The starting design is an antibody Fv set against a plasmid stabilization protein from the Microgenomates group, possibly just one domain of it.

Target sequence: MTYQIFYVESVLEDIQRLDNVTKKRLKKKIEIYIKNPLRYASKLISPSLGTYRWRIGNYRVVFDLKDKQVIILKIKHRREIYR

Starting design: VH: QVQLVQSGAEVKKPGSSVKVSCKASGGTLSNYVVGWVRQAPGQGLEWVGSVLVVFDSPNYARKFQGRVTITADKSSNIAYMELTSLRFEDTAVYYCARSIRYGKGGLSVVSHHDFGVWGQGTTVTVSS VL: QSALTQPPSASGSPGQSVTISCTGTYNDIGAYNYVSWYQQHAGKVPKLMIFEVSRRLSGVPDRFSGSKSGNTASLTVSGLQAEDEADYYCSSYDSSRNELVFGGGTKLTVL

This is the structural model for those sequences.
């Protein structure tokens, strides 16, 4: 099963501000997780934030899944999960 | 209005390497995919590879795997394609191109494989 | 050999409609909606016209339309004009190889 990944523009801007070690970790895990997105995901209780979440170290990746497409909506540090 | 300006024409011998640069002005590469597409004389378009610049995450056509390296320097706003072990059949114009950004379900997303801004092309001639 | 098959040429008179086909496989055209069309005038760089099968890029006239059925995508140019004379390339994402692929190109001649 092949999933295509899309990044919302604001997510790309946020990734740009991360250090290189964090970028490499995110890249590696996303490449693994995209092969079976729901296996590694938690379903969010409040769908207004997005449908699913991956945990990658101290980061949370919020995404929607539709028609074999994964749309990355947010990448946030766990300290930033409030508001 | 973003523009992509590529390095000049190259004449190379078989077995050597070429590195083509692609500098963006009037816009950035950092939040986009940069693709490299070549066109041999009288022939069609052929995808060489692409890089998702923010992650330095290249993807190469299988035909070029092992001979091509695609990179981008975000601080200088320049992308590069290096092709090694050159053959006569590598003679072509090499284009860089930047992906489009578009609306998808109310979101602004970046395409991984649709290229809206193209460089002028760099002619690479492999000749003995 | 090109991964996607296009007719080498097509022609029409001004005002007519011409359809250019692009045939691939389930993995590159049938399964997903990633077909794009590029126009290339002689001596010029390629220009993206249509993406996601049928979406026109801003500024592209509505006489250019795209569609697909099964493993075949189509570009239709209606109300043909002299400036439409160019080479046209389809492209799509091949999910089995994880590669972007192009058709061989179609030279459109306006008679």
């Amino acid at each position: 099963m092949t999933y295509q990944i899309f990044y919302v523009e604001s997510v790309l801007e946020d990734i740009q501000r991360l250090d290189n070690v964090t970028k490499k970790r995110l890249k590696k895990k996303i490449e693994i997780y995209i092969k079976n997105p729901l296996r590694y995901a938690s379903k969010l209780i409040s769908p207004s934030l997005g449908t699913y979440r991956w945990r990658i170290g101290n980061y949370r990746v919020v995404f929607d899944l539709k028609d074999k497409q994964v749309i990355i909506l947010k990448i946030k540090h766990r300290r930033e999960i409030y508001r | 209005q973003v523009q992509l300006v590529q390095s000049g024409a190259e004449v190379k011998k078989p077995g050597s390497s070429v590195k083509v640069s692609c500098k963006a002005s009037g816009g950035t590469l950092s939040n986009y995919v940069v693709g490299w597409v070549r066109q041999a004389p009288g022939q069609g378009l052929e995808w060489v590879g692409s890089v998702l610049v923010v992650f330095d995450s290249p993807n190469y056509a299988r035909k070029f795997q092992g001979r091509v390296t695609i990179t981008a320097d975000k601080s200088s706003n320049i992308a590069y394609m290096e092709l090694t072990s050159l053959r006569f059949e590598d003679t072509a114009v090499y284009y860089c191109a930047r992906s489009i950004r578009y609306g998808k379900g109310g979101l602004s997303v970046v395409s991984h494989h649709d290229f809206g801004v193209w460089g002028q092309g760099t002619t690479v001639t492999v000749s003995s | 050999q090109s991964a996607l098959t296009q007719p080498p040429s097509a022609s029409g008179s001004p005002g007519q409609s011409v359809t250019i086909s692009c045939t691939g496989t389930y993995n590159d055209i049938g399964a997903y909606n990633y077909v794009s069309w590029y126009q290339q005038h002689a001596g010029k760089v390629p220009k993206l016209m249509i993406f996601e099968v049928s979406r026109r890029l801003s500024g592209v006239p509505d006489r250019f339309s795209g569609s697909k059925s099964g493993n075949t995508a189509s570009l239709t140019v209606s109300g043909l004009q002299a400036e439409d004379e160019a080479d046209y390339y389809c492209s799509s994402y091949d999910s089995s190889r994880n590669e972007l692929v192009f058709g061989g190109g179609t030279k459109l001649t306006v008679l």

Residues are numbered sequentially along each chain, not by an antibody scheme. Heavy-chain CDR-H2 meets the target's helical surface around Ile15 and Lys27, while CDR-H3 runs along target residues Phe6 to Glu9. Light-chain tyrosines rest near the target's Thr2, Gln4 and Lys68. Every structure and binding outcome here is computed, not measured.

Problem: Is light-chain Y32W predicted to help binding, hinder it, or neither?

Solution: Neither, really. In CDR-L1, Tyr32 leans on the target's Lys68 and hydrogen-bonds to the backbone of Thr2. Tryptophan keeps the Lys68 contact but gives up the bond, which suggests that the bond is dispensable. The starting design remains the running best.

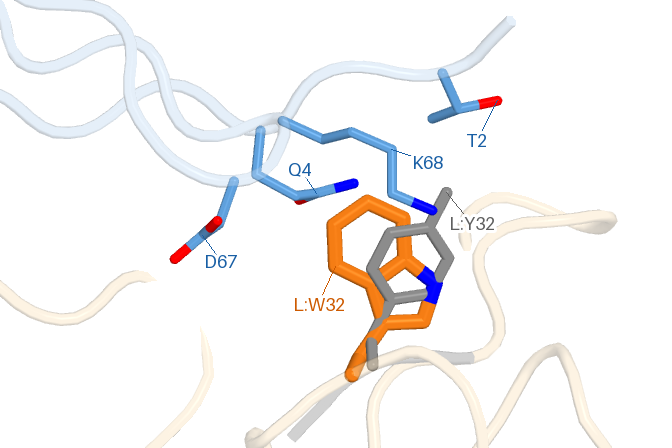
Light-chain Y32W near target Thr2, Gln4 and Lys68, with the old side chain gray, the new one orange and target residues blue. Only one of the repeated predictions is pictured each time, with dashes for its possible hydrogen bonds; the text follows the consensus of the predictions, so the two can differ.

Problem: Does heavy-chain D56F leave predicted binding intact?

Solution: No, it impairs it. Asp56 in CDR-H2 makes a backbone hydrogen bond to the target's Lys27, whereas phenylalanine finds no lasting contact. Light-chain Ser95 picks up the target's Thr2, apparently without making up for the loss.

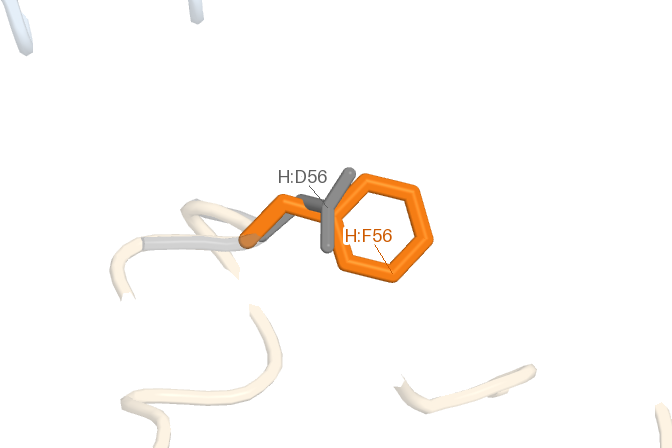
Heavy-chain D56F, with no target residue near enough to draw.

Problem: Is the modelled effect of heavy-chain S57D beneficial, detrimental, or neutral?

Solution: Neutral. Ser57, also in CDR-H2, rests against the target's Lys27. Aspartate adds a salt bridge to that lysine but sits near the target's similarly charged Glu31. Elsewhere, heavy-chain Asn31 gains target Glu13, Phe55 loses target Leu26, and Asp56 loses its bond to Lys27. Gains and losses plausibly cancel.

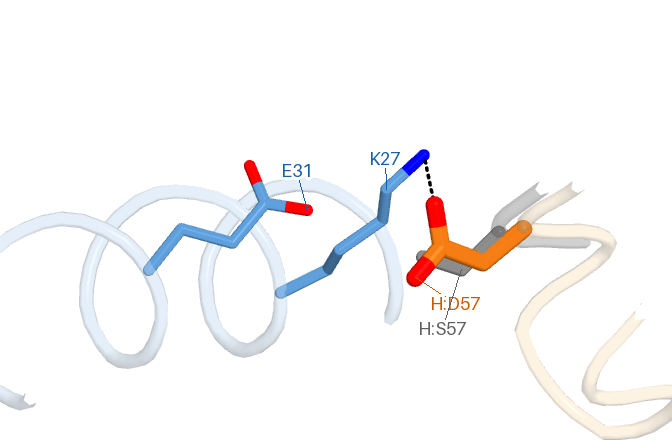
Heavy-chain S57D beside target Lys27 and Glu31.

Problem: What is the computed verdict on heavy-chain S57I: a help, a hindrance, or neither?

Solution: A hindrance. Isoleucine touches the target's Lys27 just as serine does, so the contacts offer no explanation. A branched, greasy side chain may simply suit this charged surface less well than serine or aspartate.

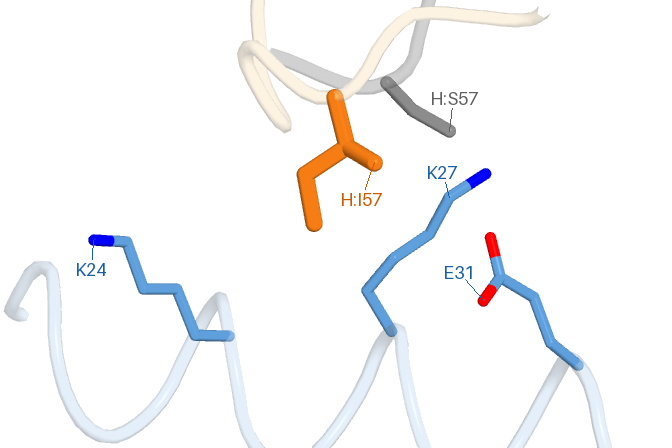
Heavy-chain S57I with target Lys24, Lys27 and Glu31.

Problem: Is binding expected to hold up after light-chain I29V?

Solution: Yes, essentially untouched. Neither side chain at this CDR-L1 position makes a persistent contact with the target. The differences are indirect: light-chain Ser95 meets target Thr2, and heavy-chain Ser108 loses a hydrogen bond to target Glu9 while keeping their backbone pairing.

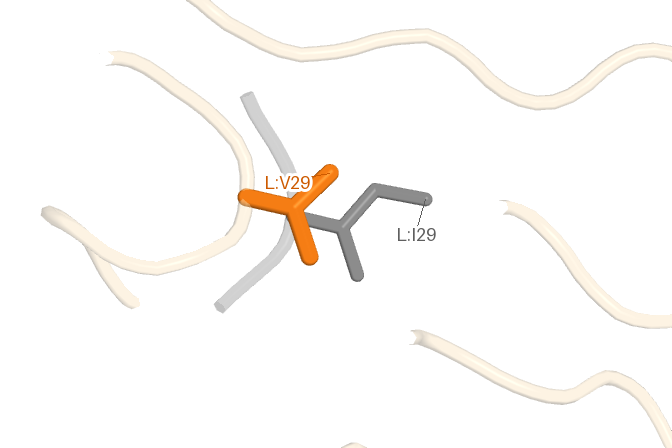
Light-chain I29V, with no target residue close enough to show.

Problem: Choose one label for the predicted effect of heavy-chain S57R: beneficial, detrimental, or neutral.

Solution: Neutral. However, the antibody now sits in a different pose. Where serine touches the target's Lys27, arginine hydrogen-bonds to the backbone of target Ser48 and lies near another positive charge, target Lys74. This tie therefore says little about how arginine would suit the original site.

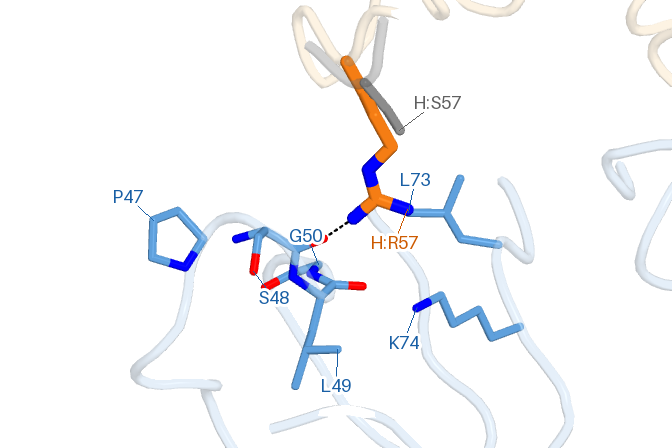
Heavy-chain S57R near target Ser48 and Lys74, with the old binder laid onto the new pose.

Problem: Do heavy-chain V54E/V110L and light-chain Y93S together help predicted binding, hinder it, or neither?

Solution: They hinder it. Val54 in CDR-H2 nestles against the target's Ile15 and Gln16; glutamate keeps Gln16 and forms a salt bridge with Lys23, but abandons Ile15. In CDR-H3, Leu110 retains valine's contact with target Leu12 and adds a backbone hydrogen bond with Tyr7, while neighbouring Val109 loses touch with that tyrosine. In CDR-L3, serine gives up Tyr93's contact with target Gln4. Lost packing may outweigh the new polar bonds, though no single change can be blamed.

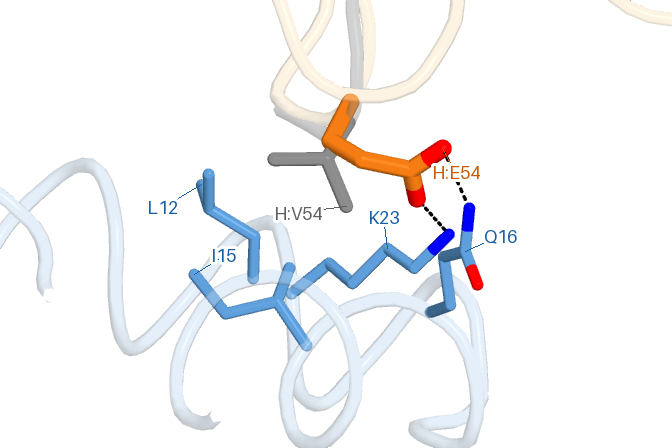
Heavy-chain V54E with target Ile15, Gln16 and Lys23.

Problem: Does modelled binding survive heavy-chain L107G?

Solution: Yes, it stays about the same. Leu107 in CDR-H3 covers the target's Val8 and Leu73, while glycine only grazes Val8. Heavy-chain Ser108 also loses a hydrogen bond to target Glu9. The contacts do not explain why this costs so little, but the leucine appears less important than it looks.

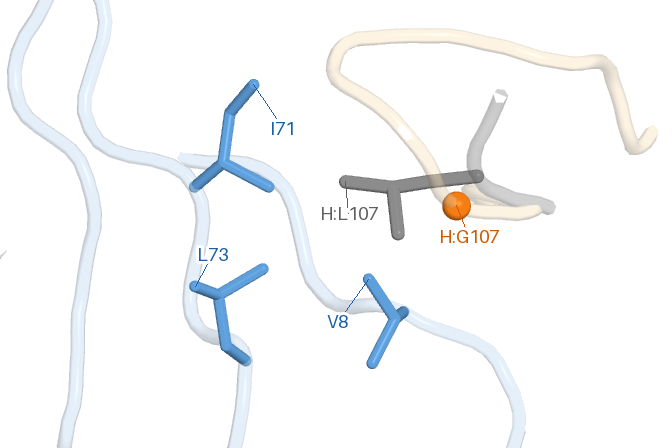
Heavy-chain L107G beside target Val8, Ile71 and Leu73.

Problem: Is heavy-chain D56S predicted to be beneficial, detrimental, or neutral?

Solution: Detrimental. Serine preserves aspartate's backbone hydrogen bond to the target's Lys27, so that bond is not the whole story. Serine and phenylalanine both remove a negative charge near a lysine-rich helix, and both fare worse. Aspartate may supply a longer-range attraction or help shape the loop.

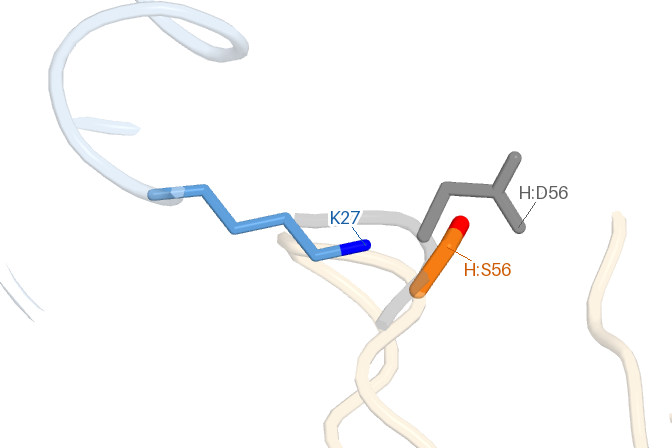
Heavy-chain D56S next to target Lys27.

Problem: What is the verdict on heavy-chain S30L/K104N/L107V for predicted binding: a help, a hindrance, or neither?

Solution: A hindrance. In CDR-H1, leucine replaces Ser30's hydrogen bond to target Gln16 with simple packing. In CDR-H3, Asn104 keeps lysine's bond to target Gln69 but no longer reaches Phe6, and Val107 keeps target Val8 but loses Leu73. Light-chain Ala31 gains a backbone bond to target Lys68, while heavy-chain Ser108 drops a bond to Glu9. Since even glycine is tolerated at 107, positions 30 and 104 are likelier causes, though neither change is isolated.

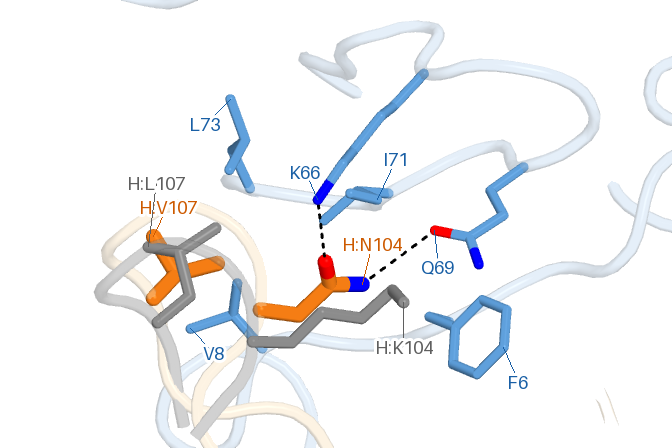
Heavy-chain K104N/L107V with target Phe6, Val8, Gln69 and Leu73.

Problem: Do heavy-chain K104R and light-chain Y32F/Y34F leave predicted binding intact?

Solution: Yes, and they improve it. Arg104, like lysine, lies against the target's Phe6 and hydrogen-bonds to Gln69. In CDR-L1, Phe32 loses tyrosine's bond to target Thr2 but adds Gln4 and Gln69 to its Lys68 contact. Phe34 keeps target Gln4 and also reaches Phe6. Heavy-chain Ser57 lets go of target Lys27.

Without their hydroxyls, the rings may settle more closely over the target's strands, but the credit belongs to the set. All three changes carry forward as the new running best.

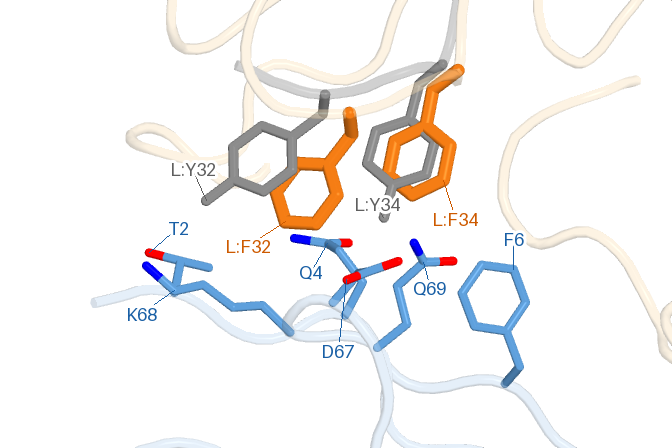
Light-chain Y32F/Y34F with target Gln4, Phe6, Lys68 and Gln69.

Problem: Which label fits the computed effect of heavy-chain H112P: beneficial, detrimental, or neutral?

Solution: Beneficial. His112 in CDR-H3 touches the target's Tyr7, whereas proline sits against Phe6. Proline's nonpolar ring suits an aromatic partner, and its rigidity may steady the loop. Hydrogen bonds also appear from heavy-chain Ser57 to target Glu31 and from light-chain Tyr93 to target Gln4, while light-chain Phe32 loses target Gln69. The change joins the running best.

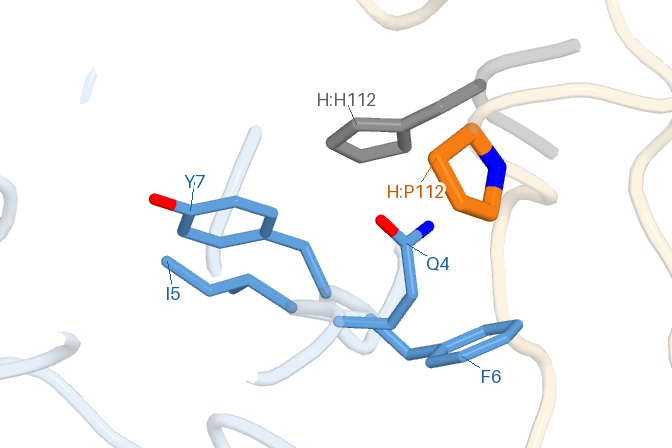
Heavy-chain H112P beside target Phe6 and Tyr7.

Problem: Is light-chain A31L expected to help binding, hinder it, or neither?

Solution: It helps. Neither alanine nor leucine at this CDR-L1 position holds a contact with the target, so the effect is probably indirect. Next door, Phe32 picks up target Gln4 and Gln69, and heavy-chain Val110 gains target Glu9, although light-chain Tyr93 loses its hydrogen bond to Gln4. The larger side chain may nudge the loop into a better fit. This candidate becomes the running best.

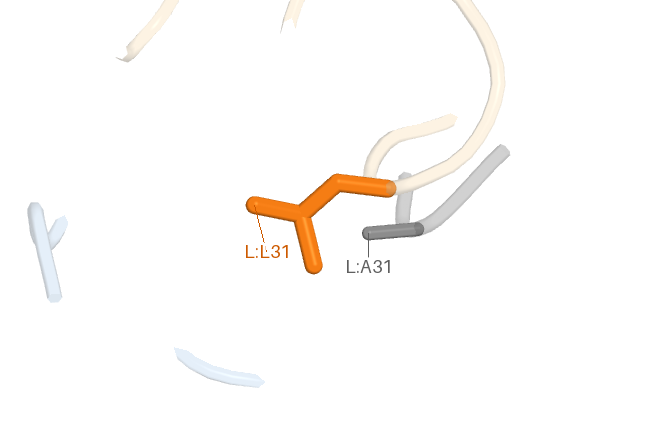
Light-chain A31L, with no target residue within drawing range.

Problem: Does heavy-chain F55Y leave modelled binding intact?

Solution: No, it weakens it. In the running best, Phe55 of CDR-H2 sits among the target's Tyr7, Ile15, Lys23, Leu26, Lys27 and Ile30. Tyrosine loses Lys23, Leu26 and Ile30. This largely hydrophobic pocket probably has no room or bonding partner for a hydroxyl, which would keep the ring from seating fully.

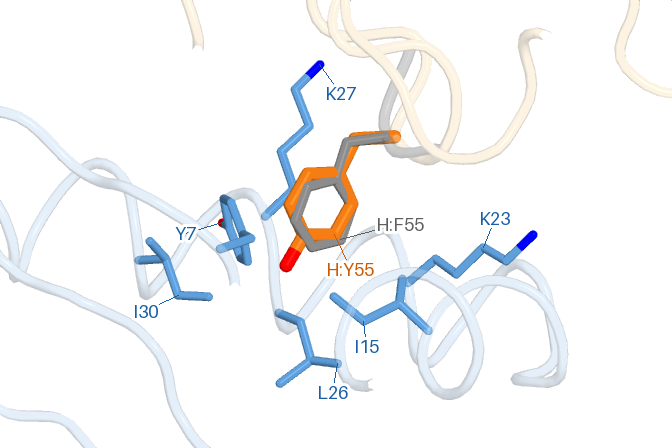
Heavy-chain F55Y among target Tyr7, Ile15, Lys23, Leu26, Lys27 and Ile30.

Problem: Is the predicted effect of heavy-chain S30D beneficial, detrimental, or neutral?

Solution: Neutral. Aspartate keeps serine's hydrogen bond to the target's Gln16 and adds some packing against it. Either small polar side chain seems to serve, and the running best keeps serine.

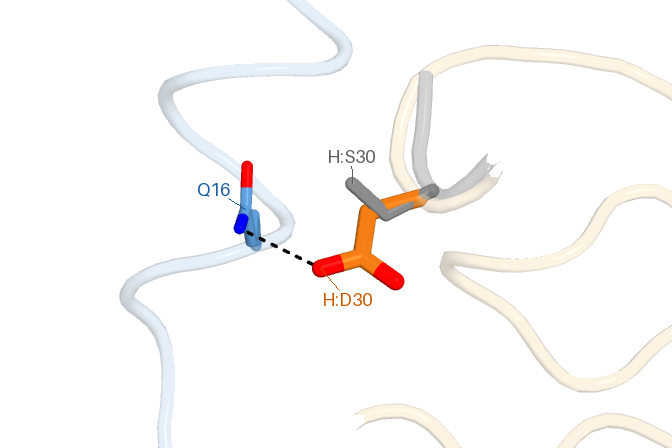
Heavy-chain S30D next to target Gln16.

The best design overall carries heavy-chain K104R/H112P and light-chain A31L/Y32F/Y34F. It is predicted to bind far better than the starting design, and its interface is modelled with confidence.

Final design: VH: QVQLVQSGAEVKKPGSSVKVSCKASGGTLSNYVVGWVRQAPGQGLEWVGSVLVVFDSPNYARKFQGRVTITADKSSNIAYMELTSLRFEDTAVYYCARSIRYGRGGLSVVSPHDFGVWGQGTTVTVSS VL: QSALTQPPSASGSPGQSVTISCTGTYNDIGLFNFVSWYQQHAGKVPKLMIFEVSRRLSGVPDRFSGSKSGNTASLTVSGLQAEDEADYYCSSYDSSRNELVFGGGTKLTVL

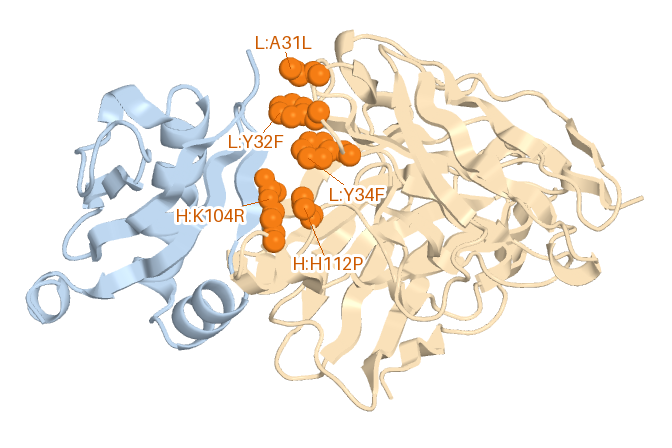
The final complex, with the target pale blue, the binder pale orange and side chains that differ from the start as orange spheres.

On the target's helical side, the predictions favor phenylalanine at heavy-chain 55, filling the pocket around target Ile15, Leu26 and Ile30, with aspartate beside it at 56. Heavy-chain Val54 adds contact with Ile15, and a small polar residue at 30 suits target Gln16.

Along the strands, the preferred model has heavy-chain Ser108 and Val110 pairing backbones with target Glu9 and Tyr7, and Arg101 forming a salt bridge to Glu9. The predictions favor nonpolar cover for target Phe6 and its surroundings: proline at heavy-chain 112, and phenylalanines at light-chain 32 and 34, tested only together with heavy-chain Arg104. Leucine at light-chain 31 appears to help indirectly.

The predictions argue against a hydroxyl on heavy-chain Phe55, against trading Asp56 for serine or phenylalanine, and against isoleucine at 57. They also give little reason to chase salt bridges to the target's Lys23 or Lys27, since neither candidate that gains one comes out ahead.